The target is the polyhydroxyalkanoic acid system protein from Planctomycetota.

Target sequence: MPSLSITVPHSLTADQATERLKALFEKLKAEHQDKMSNLEEKWDGNHLEYGFSTFGFNIKGDMNVEPNEVKVNGSLPFAAMMFKGKIEESVRQELEKVLA

Starting minibinder: DEVVTEEMWQRALRIVDRLLDRFAEQRRKGIPSKLSHSTRLFVIFLADAVTDAAATGAPVSKENFEKLIDFLEERLEKV

Here is the predicted structure of the unmutated complex.
């Protein structure tokens, strides 16, 4: 089963990176929660499990925040190889800016 | 009661493709986006979901599809 799997480098501690990601998810919720339902954001230390429904989609994934890198996992469409790299690069670039 | 057709999914794919390209172009050229960081991430989540739905034939209602397209097109206009 294909899945989205991205490693994002950073120069922070795991705790500093976790705080940056918590702030990002707070802004995401503040700006778009009117388009979401069944929103879950569950942190266990430096591990995040997230999920929500939007426009009839169910979106979910997890992040493992480590020293110097964050590992992001999510669902990836079976036949979407042409978009896989573009989506992964877009996520990586956005998160690199948050963790800079 | 109508089902989202392959042609409709191809339209959605073109819109998300253009949005991702605009994001990349703006980063490459140092051009500030009018879309917030969190909005761009939300659009990227939607791009992933659209790609999955188009590939699997997920049963998304026509109503949800139309709302999705309106949202994405508005963001493309603003980016």
């Amino acid at each position: 089963m294909p899945s989205l799997s991205i490693t994002v480098p950073h120069s922070l501690t795991a705790d500093q990176a976790t705080e940056r990601l918590k702030a990002l998810f707070e802004k995401l919720k503040a700006e778009h929660q009117d388009k979401m339902s069944n929103l879950e954001e569950k942190w266990d230390g430096n591990h995040l499990e997230y999920g929500f429904s939007t426009f009839g989609f169910n979106i979910k994934g997890d992040m493992n925040v480590e020293p110097n890198e964050v590992k992001v996992n999510g669902s990836l469409p079976f036949a979407a190889m042409m978009f896989k790299g573009k989506i992964e690069e877009s996520v990586r670039q956005e998160l690199e800016k948050v963790l800079a | 009661d109508e089902v989202v057709t392959e042609e409709m999914w191809q339209r959605a794919l073109r819109i998300v493709d253009r949005l991702l390209d605009r994001f990349a172009e703006q980063r490459r050229k140092g051009i500030p986006s009018k879309l917030s960081h969190s909005t761009r991430l939300f659009v990227i989540f939607l791009a992933d979901a659209v790609t999955d739905a188009a590939a699997t034939g997920a049963p998304v209602s026509k109503e949800n599809f139309e709302k999705l397209i309106d949202f994405l097109e508005e963001r493309l206009e603003k980016v």

Every structure and binding outcome here is computed, and none has been measured.

## Candidate 1

The template, meaning the best design so far, is initially the starting binder, and it receives L13→A + F45→N + L68→E. Binder L13 rests on target F83, F45 on target Y50 and F52, and L68 on target F55 and F57.

The combination is predicted to be very harmful, and no reliable pose emerges. Each edit takes a greasy side chain away from an aromatic partner, a likely cause, though the blame can't be apportioned.

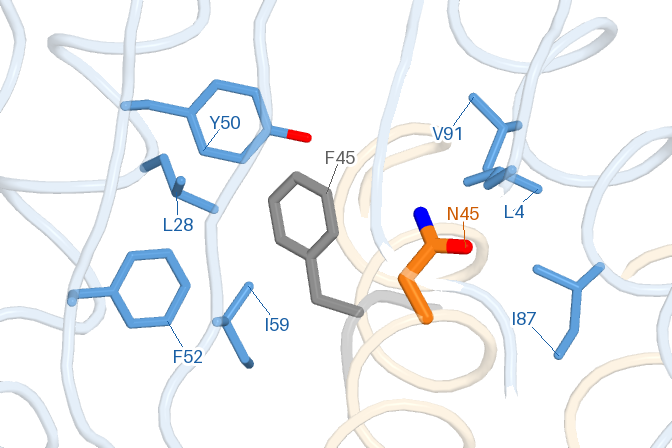
F45→N laid onto the template's pose near target Y50, F52 and I59, with the old side chain gray, the new one orange and target residues blue. The close-ups each come from a single predicted structure, whose polar contacts are dashed; the discussion ignores those that don't recur across predictions.

## Candidate 2

L41→I + L46→A + T51→L all sit in the binder's second helix, where the original residues touch target L24, F55/F57 and A80/F83, respectively.

This set is predicted to be strongly harmful. I41 and L51 keep their partners and add target E94 and I87, but A46 has no steady contact, and binder W9 and V50 lose F57. Thinner coverage of the target's F55/F57 loop probably outweighs the gains.

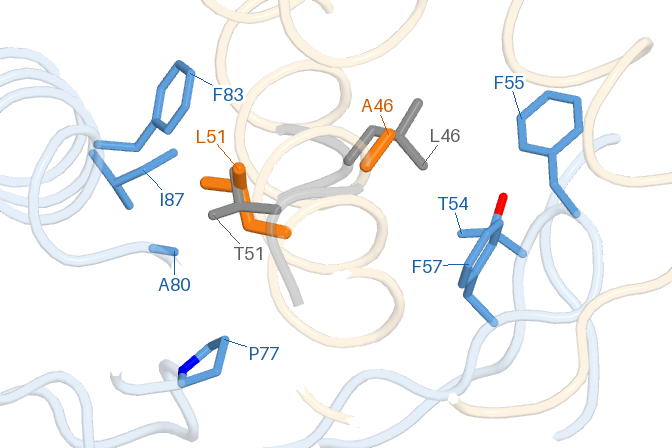
T51→L and L46→A with target F55, F57, A80, F83 and I87.

## Candidate 3

Next is R27→A + F45→M + T51→P. Binder R27 hydrogen-bonds to target Q93 and forms a salt bridge with E94. F45 lies against target Y50 and F52, and T51 against A80 and F83.

The edits are predicted to be harmless but no improvement, so the template stays. M45 holds both aromatics and reaches target I59, while P51 adds A79. A27 gives up the polar bonds, suggesting they are dispensable or offset by these gains.

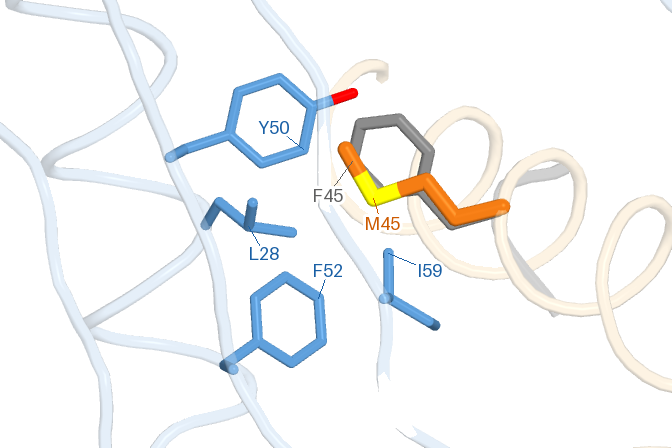
F45→M among target L28, Y50, F52 and I59.

## Candidate 4

In L13→A + F42→Q + V60→A, binder L13 starts on target F83 and V60 on F57. F42 nestles among target H32, K35, M36, F52, T54 and F55.

The predicted effect is severely harmful. Q42 keeps only H32, with a hydrogen bond, A13 just grazes F83, and A60 lets go of F57. One polar bond seems poor compensation for so much nonpolar packing.

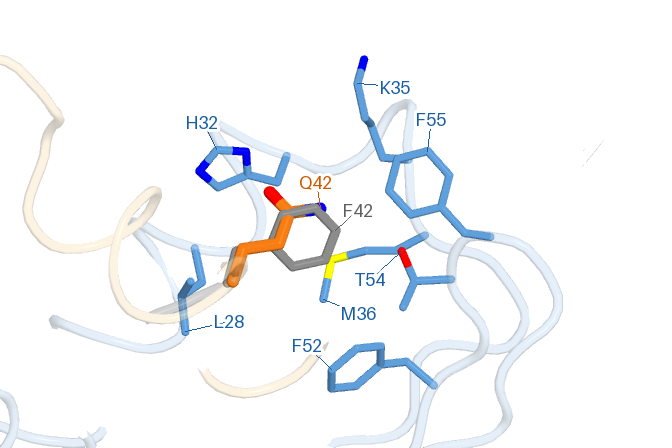
F42→Q beside target H32, K35, M36, F52, T54 and F55.

## Candidate 5

L41→F + I44→M + L68→V swaps one hydrophobe for another at each site. The outgoing residues contact target L24, S90 and F55/F57, in that order.

Together they are predicted to be very harmful. Yet F41 adds target E94 and L95, M44 adds V91 and E94, and V68 keeps both partners. Binder W9 loses F57 and D48 loses I87, but the contacts don't really explain so large a drop.

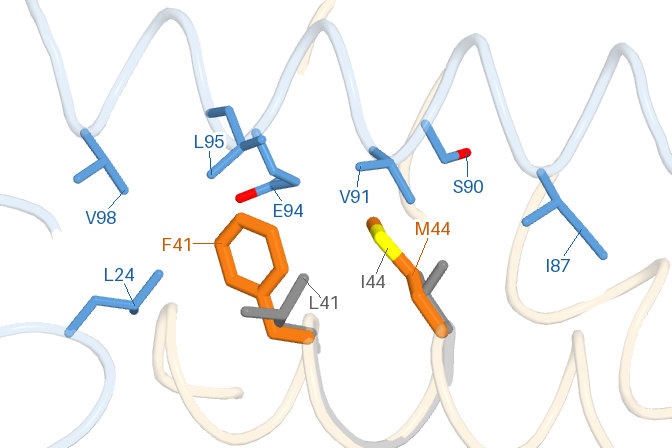
L41→F and I44→M near target L24, S90, V91, E94 and L95.

## Candidate 6

F42→I + F45→Q + F71→D replaces three binder phenylalanines. F42 and F71 share target H32, K35 and F55, while F45 covers Y50 and F52.

The prediction is that this is highly harmful, with no trustworthy placement of the binder. Broad rings pack well against other rings, and these smaller or polar replacements presumably leave that surface poorly covered.

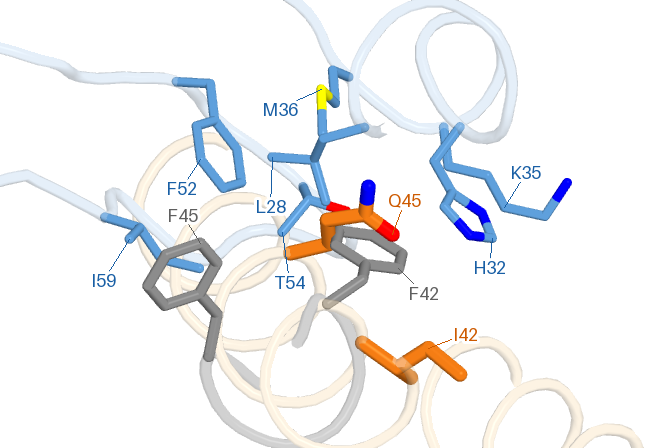
F42→I and F45→Q laid onto the template's pose near target H32, F52, T54 and I59.

## Candidate 7

Here the edits are L13→H + F42→W + V50→N. Binder L13 touches target F83, F42 occupies the site between H32 and F52, and V50 touches F57.

These changes are predicted to be very harmful, again leaving the pose unresolved. Tryptophan may be too bulky, but two hydrophobic contacts turn polar at the same time, which could be enough by itself.

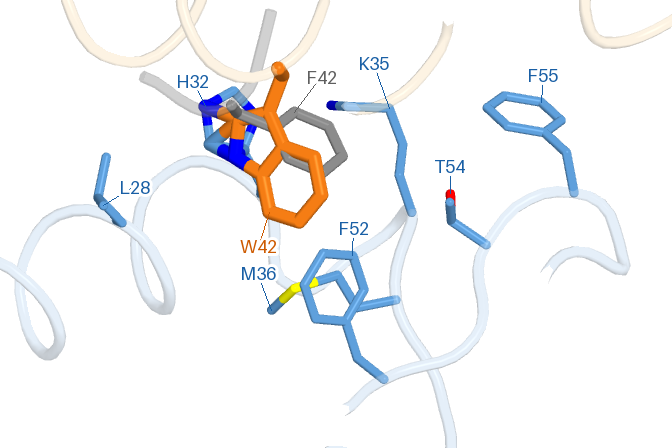
F42→W with target L28, H32, M36, F52 and F55.

## Candidate 8

A24→S + F45→M + T51→A starts from a binder A24 with no steady contact, F45 on target Y50/F52, and T51 on target A80/F83.

This trio is predicted to be helpful and becomes the template. M45 again extends to target I59, S24 brushes Q93, and A51 keeps F83 alone. Flexible methionine may fit this hydrophobic patch better than a rigid ring. It also appeared in candidate 3 without a net gain, however, so it can't take sole credit.

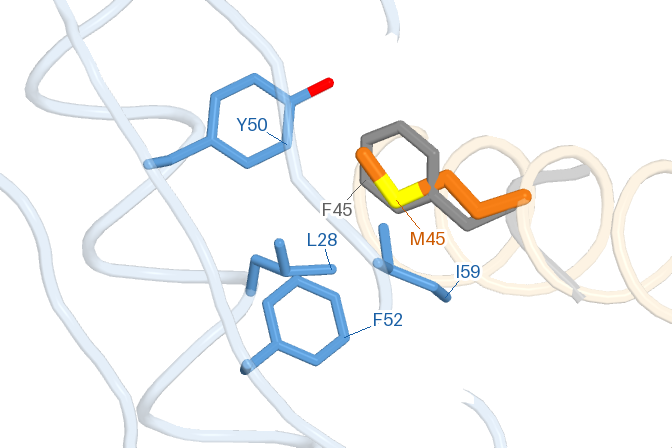
F45→M against target L28, Y50, F52 and I59.

## Candidate 9

The new template gets R27→S + K67→A + I69→L. Binder R27 engages target Q93, E94 and K97, K67 leans on target F55, and I69 makes no lasting contact.

The result is predicted to be harmless, roughly a tie, and the template is retained. S27 only skims Q93 and K97, A67 still meets F55, and L69 stays out of contact. Once more, the arginine's salt bridge looks optional.

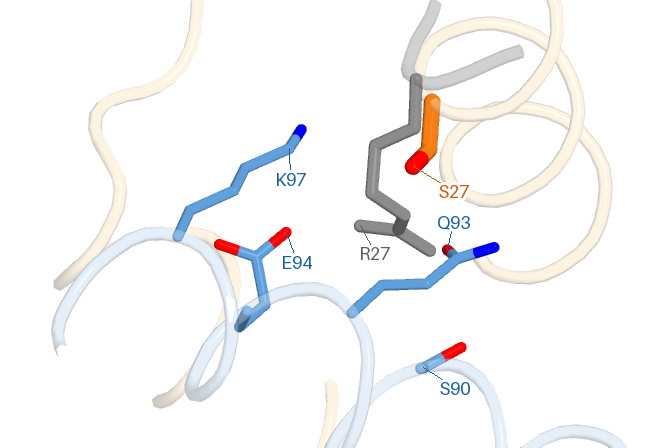
R27→S near target Q93, E94 and K97.

## Candidate 10

With V16→K + L20→E + F42→I, the sites are binder V16 on target F83, L20 on F83 and K86, and F42 in its pocket, which now includes target L28.

A strongly harmful effect is predicted, and the binder finds no dependable pose. Glutamate could in principle pair with K86, but putting charges against F83 while removing the ring at 42 probably disrupts two separate hydrophobic patches.

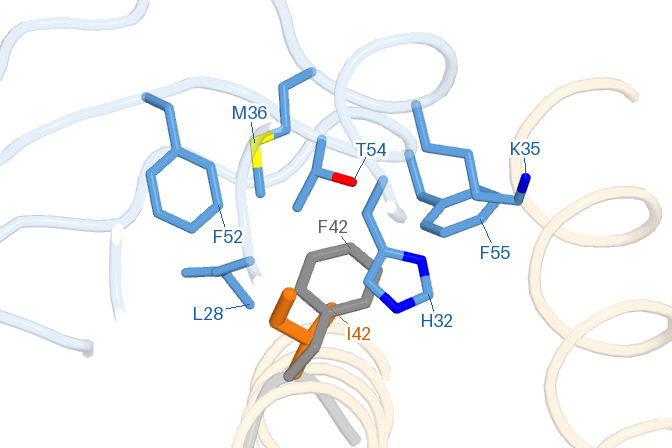
F42→I laid onto the template's pose among target L28, H32, F52 and F55.

## Candidate 11

Now comes S38→G + D48→Y + V60→I. Binder S38 touches target K27 and L28 and hydrogen-bonds to E31. D48 sits against target L76 and I87, and V60 against F57.

The set is predicted to be helpful, and all three edits join the template. Y48 keeps the old partners, adds target L4 and S75, and hydrogen-bonds to the S75 backbone. Tyrosine plausibly suits this greasy spot better than a carboxylate does. I60 adds target G56. G38 makes only light contact, but the backbone of binder T39 now bonds to E31, perhaps because the helix can settle closer. No edit is tested alone.

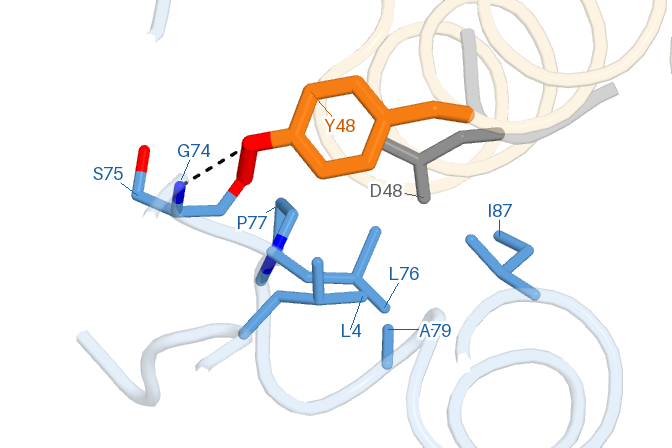
D48→Y with target L4, S75, L76 and I87.

## Candidate 12

G38→V + M45→A + L68→Y acts on the updated template. Binder G38 lies lightly on target L24, L28, E31 and H32. M45 spans target Y50, F52 and I59, and L68 meets F55 and F57.

This one is predicted to be very harmful. A45 keeps only I59, while Y68 retains its partners. V38 packs more fully, but binder T39 loses its backbone bond to E31 and L41 loses L28. Crowding at 38 and a cavity at 45 are both plausible causes.

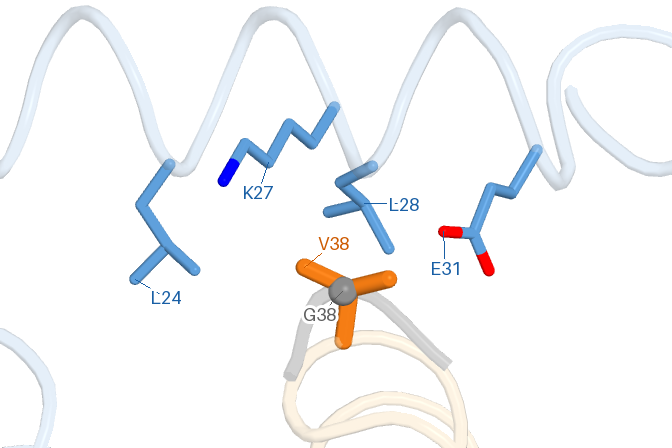
G38→V beside target L24, K27, L28 and E31.

## Candidate 13

For R40→H + A55→D + L68→R, binder R40 begins in a salt bridge with target E94, A55 on P77 and A79, and L68 on F55 and F57.

The changes are predicted to be severely harmful. D55 gains hydrogen bonds to the backbone of target F78 and A79, but H40 loses the salt bridge and R68 loses F57. Binder F42 and K67 also slip off F55. A charge beside the aromatic loop may cost more than the new bonds return.

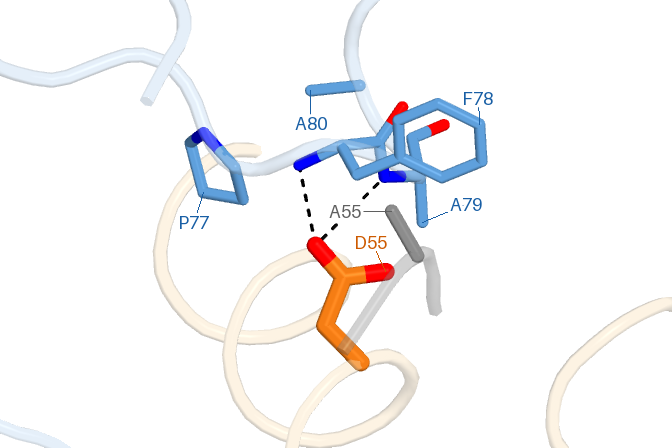
A55→D next to target P77, F78 and A79.

## Candidate 14

F42→N + D52→V + F71→W alters the binder's F42 in its pocket, D52 on target P77, and F71 on target H32, K35 and F55.

Predicted to be highly harmful, this candidate leaves N42 touching only H32 and W71 only F55, although V52 adds target I59. As with glutamine earlier, an amide at 42 seems unable to fill the space the ring occupied.

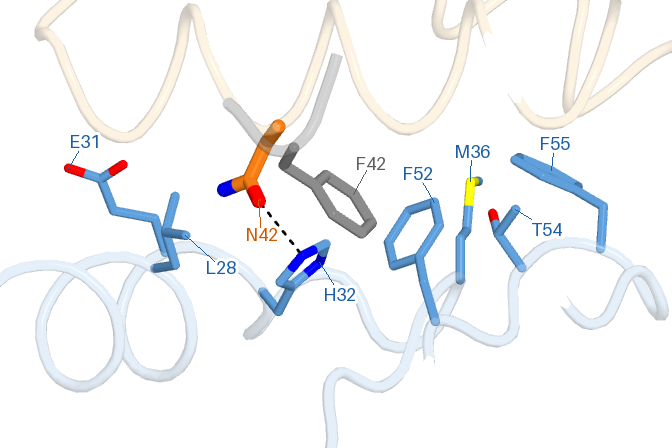
F42→N amid target L28, H32, F52, T54 and F55.

## Candidate 15

M45→Y + Y48→F + K67→L follows. Binder M45 contacts target Y50, F52 and I59, and K67 contacts F55. Y48 lies along target L4, S75, L76 and I87, bonding to the S75 backbone.

The combination is predicted to be harmful, though not drastically. F48 lacks the hydroxyl and loses both that bond and I87. Y45 gains target F25, L28 and a hydrogen bond to Y50 but abandons F52, while L67 keeps F55. Either aromatic swap could account for the decline.

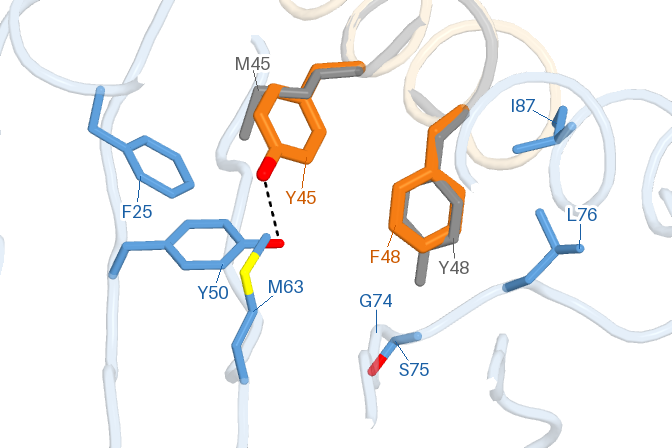
Y48→F and M45→Y with target F25, Y50, S75, L76 and I87.

## Candidate 16

R27→Y + S36→K + D52→E concerns polar residues. Binder R27 touches target Q93 and K97 and pairs with E94, S36 hydrogen-bonds to E31, and D52 touches P77.

The swaps are predicted to be harmless, without earning a place in the template. Y27 trades the salt bridge for a hydrogen bond to target E96, and E52 keeps P77. K36 merely rests on E31, which gains a bond from the backbone of binder G38. These polar contacts appear fairly interchangeable.

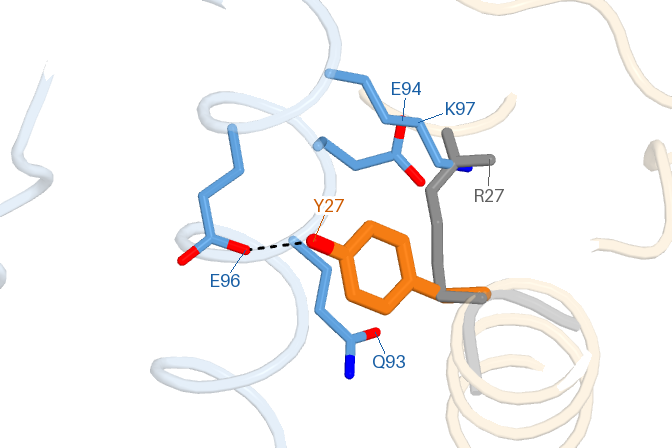
R27→Y near target Q93, E94, E96 and K97.

## Candidate 17

In F42→Y + A49→Y + A55→V, binder F42 starts in the pocket lined by target L28, H32 and F52, A49 on F57 and I59, and A55 on P77 and A79.

The outcome is predicted to be neutral, so the template stands. Y42 keeps L28, H32 and T54, hydrogen-bonding to T54, but loses K35, F52 and F55. Y49 bonds to the backbone of target N58 and K60, and V55 keeps only A79. A phenylalanine-sized ring seems acceptable at 42, though gains at 49 could mask a cost.

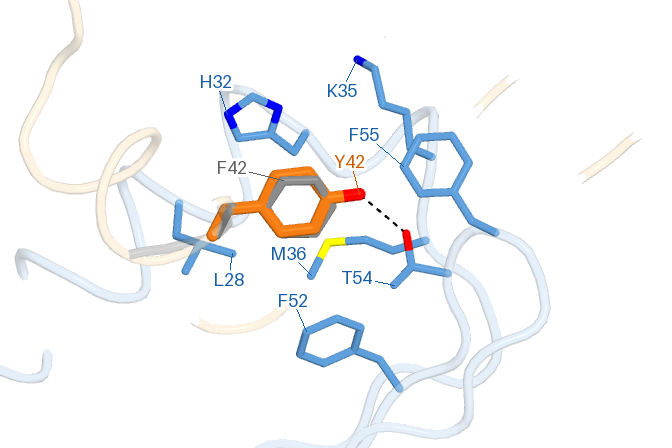
F42→Y with target L28, H32, F52, T54 and F55.

## The best design

Candidate 11 is the best overall, carrying A24→S + S38→G + F45→M + D48→Y + T51→A + V60→I. It is predicted to bind better than the starting design, and its interface is modelled with confidence.

Final sequence: DEVVTEEMWQRALRIVDRLLDRFSEQRRKGIPSKLSHGTRLFVIMLAYAVADAAATGAPISKENFEKLIDFLEERLEKV

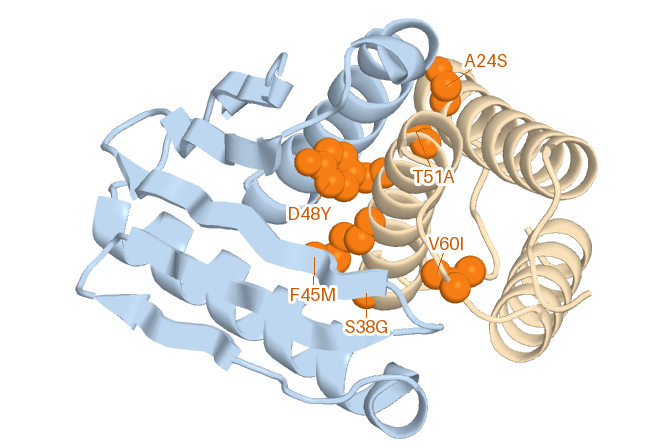
The final complex, with the target pale blue, the binder pale orange and the side chains that differ from the start as orange spheres.

## What this target wants

The predictions favor a largely hydrophobic face centered on the binder's second helix, with the caveat that edits were always tested in groups. Binder position 42 suits phenylalanine, or possibly tyrosine, between target L28, H32 and F52. Methionine is favored at 45, against target Y50, F52 and I59. At 48, tyrosine offers both a ring for target L76 and I87 and a hydroxyl for the S75 backbone.

The target's F55/F57 loop is best covered by binder L46, V50, I60, L68 and F71, and target F83 by nonpolar residues at 13, 16 and 20. Small side chains are favored at binder 38 and 51. Position 27 tolerates variety, while the salt bridge from binder R40 to target E94 is safer kept.

The predictions argue against shrinking the hydrophobic anchors or putting amides and charges in their place. Even hydrophobic replacements for binder L41 and L68 appear only in candidates that fare much worse, and extra contacts elsewhere do not reliably make up for a disturbed core.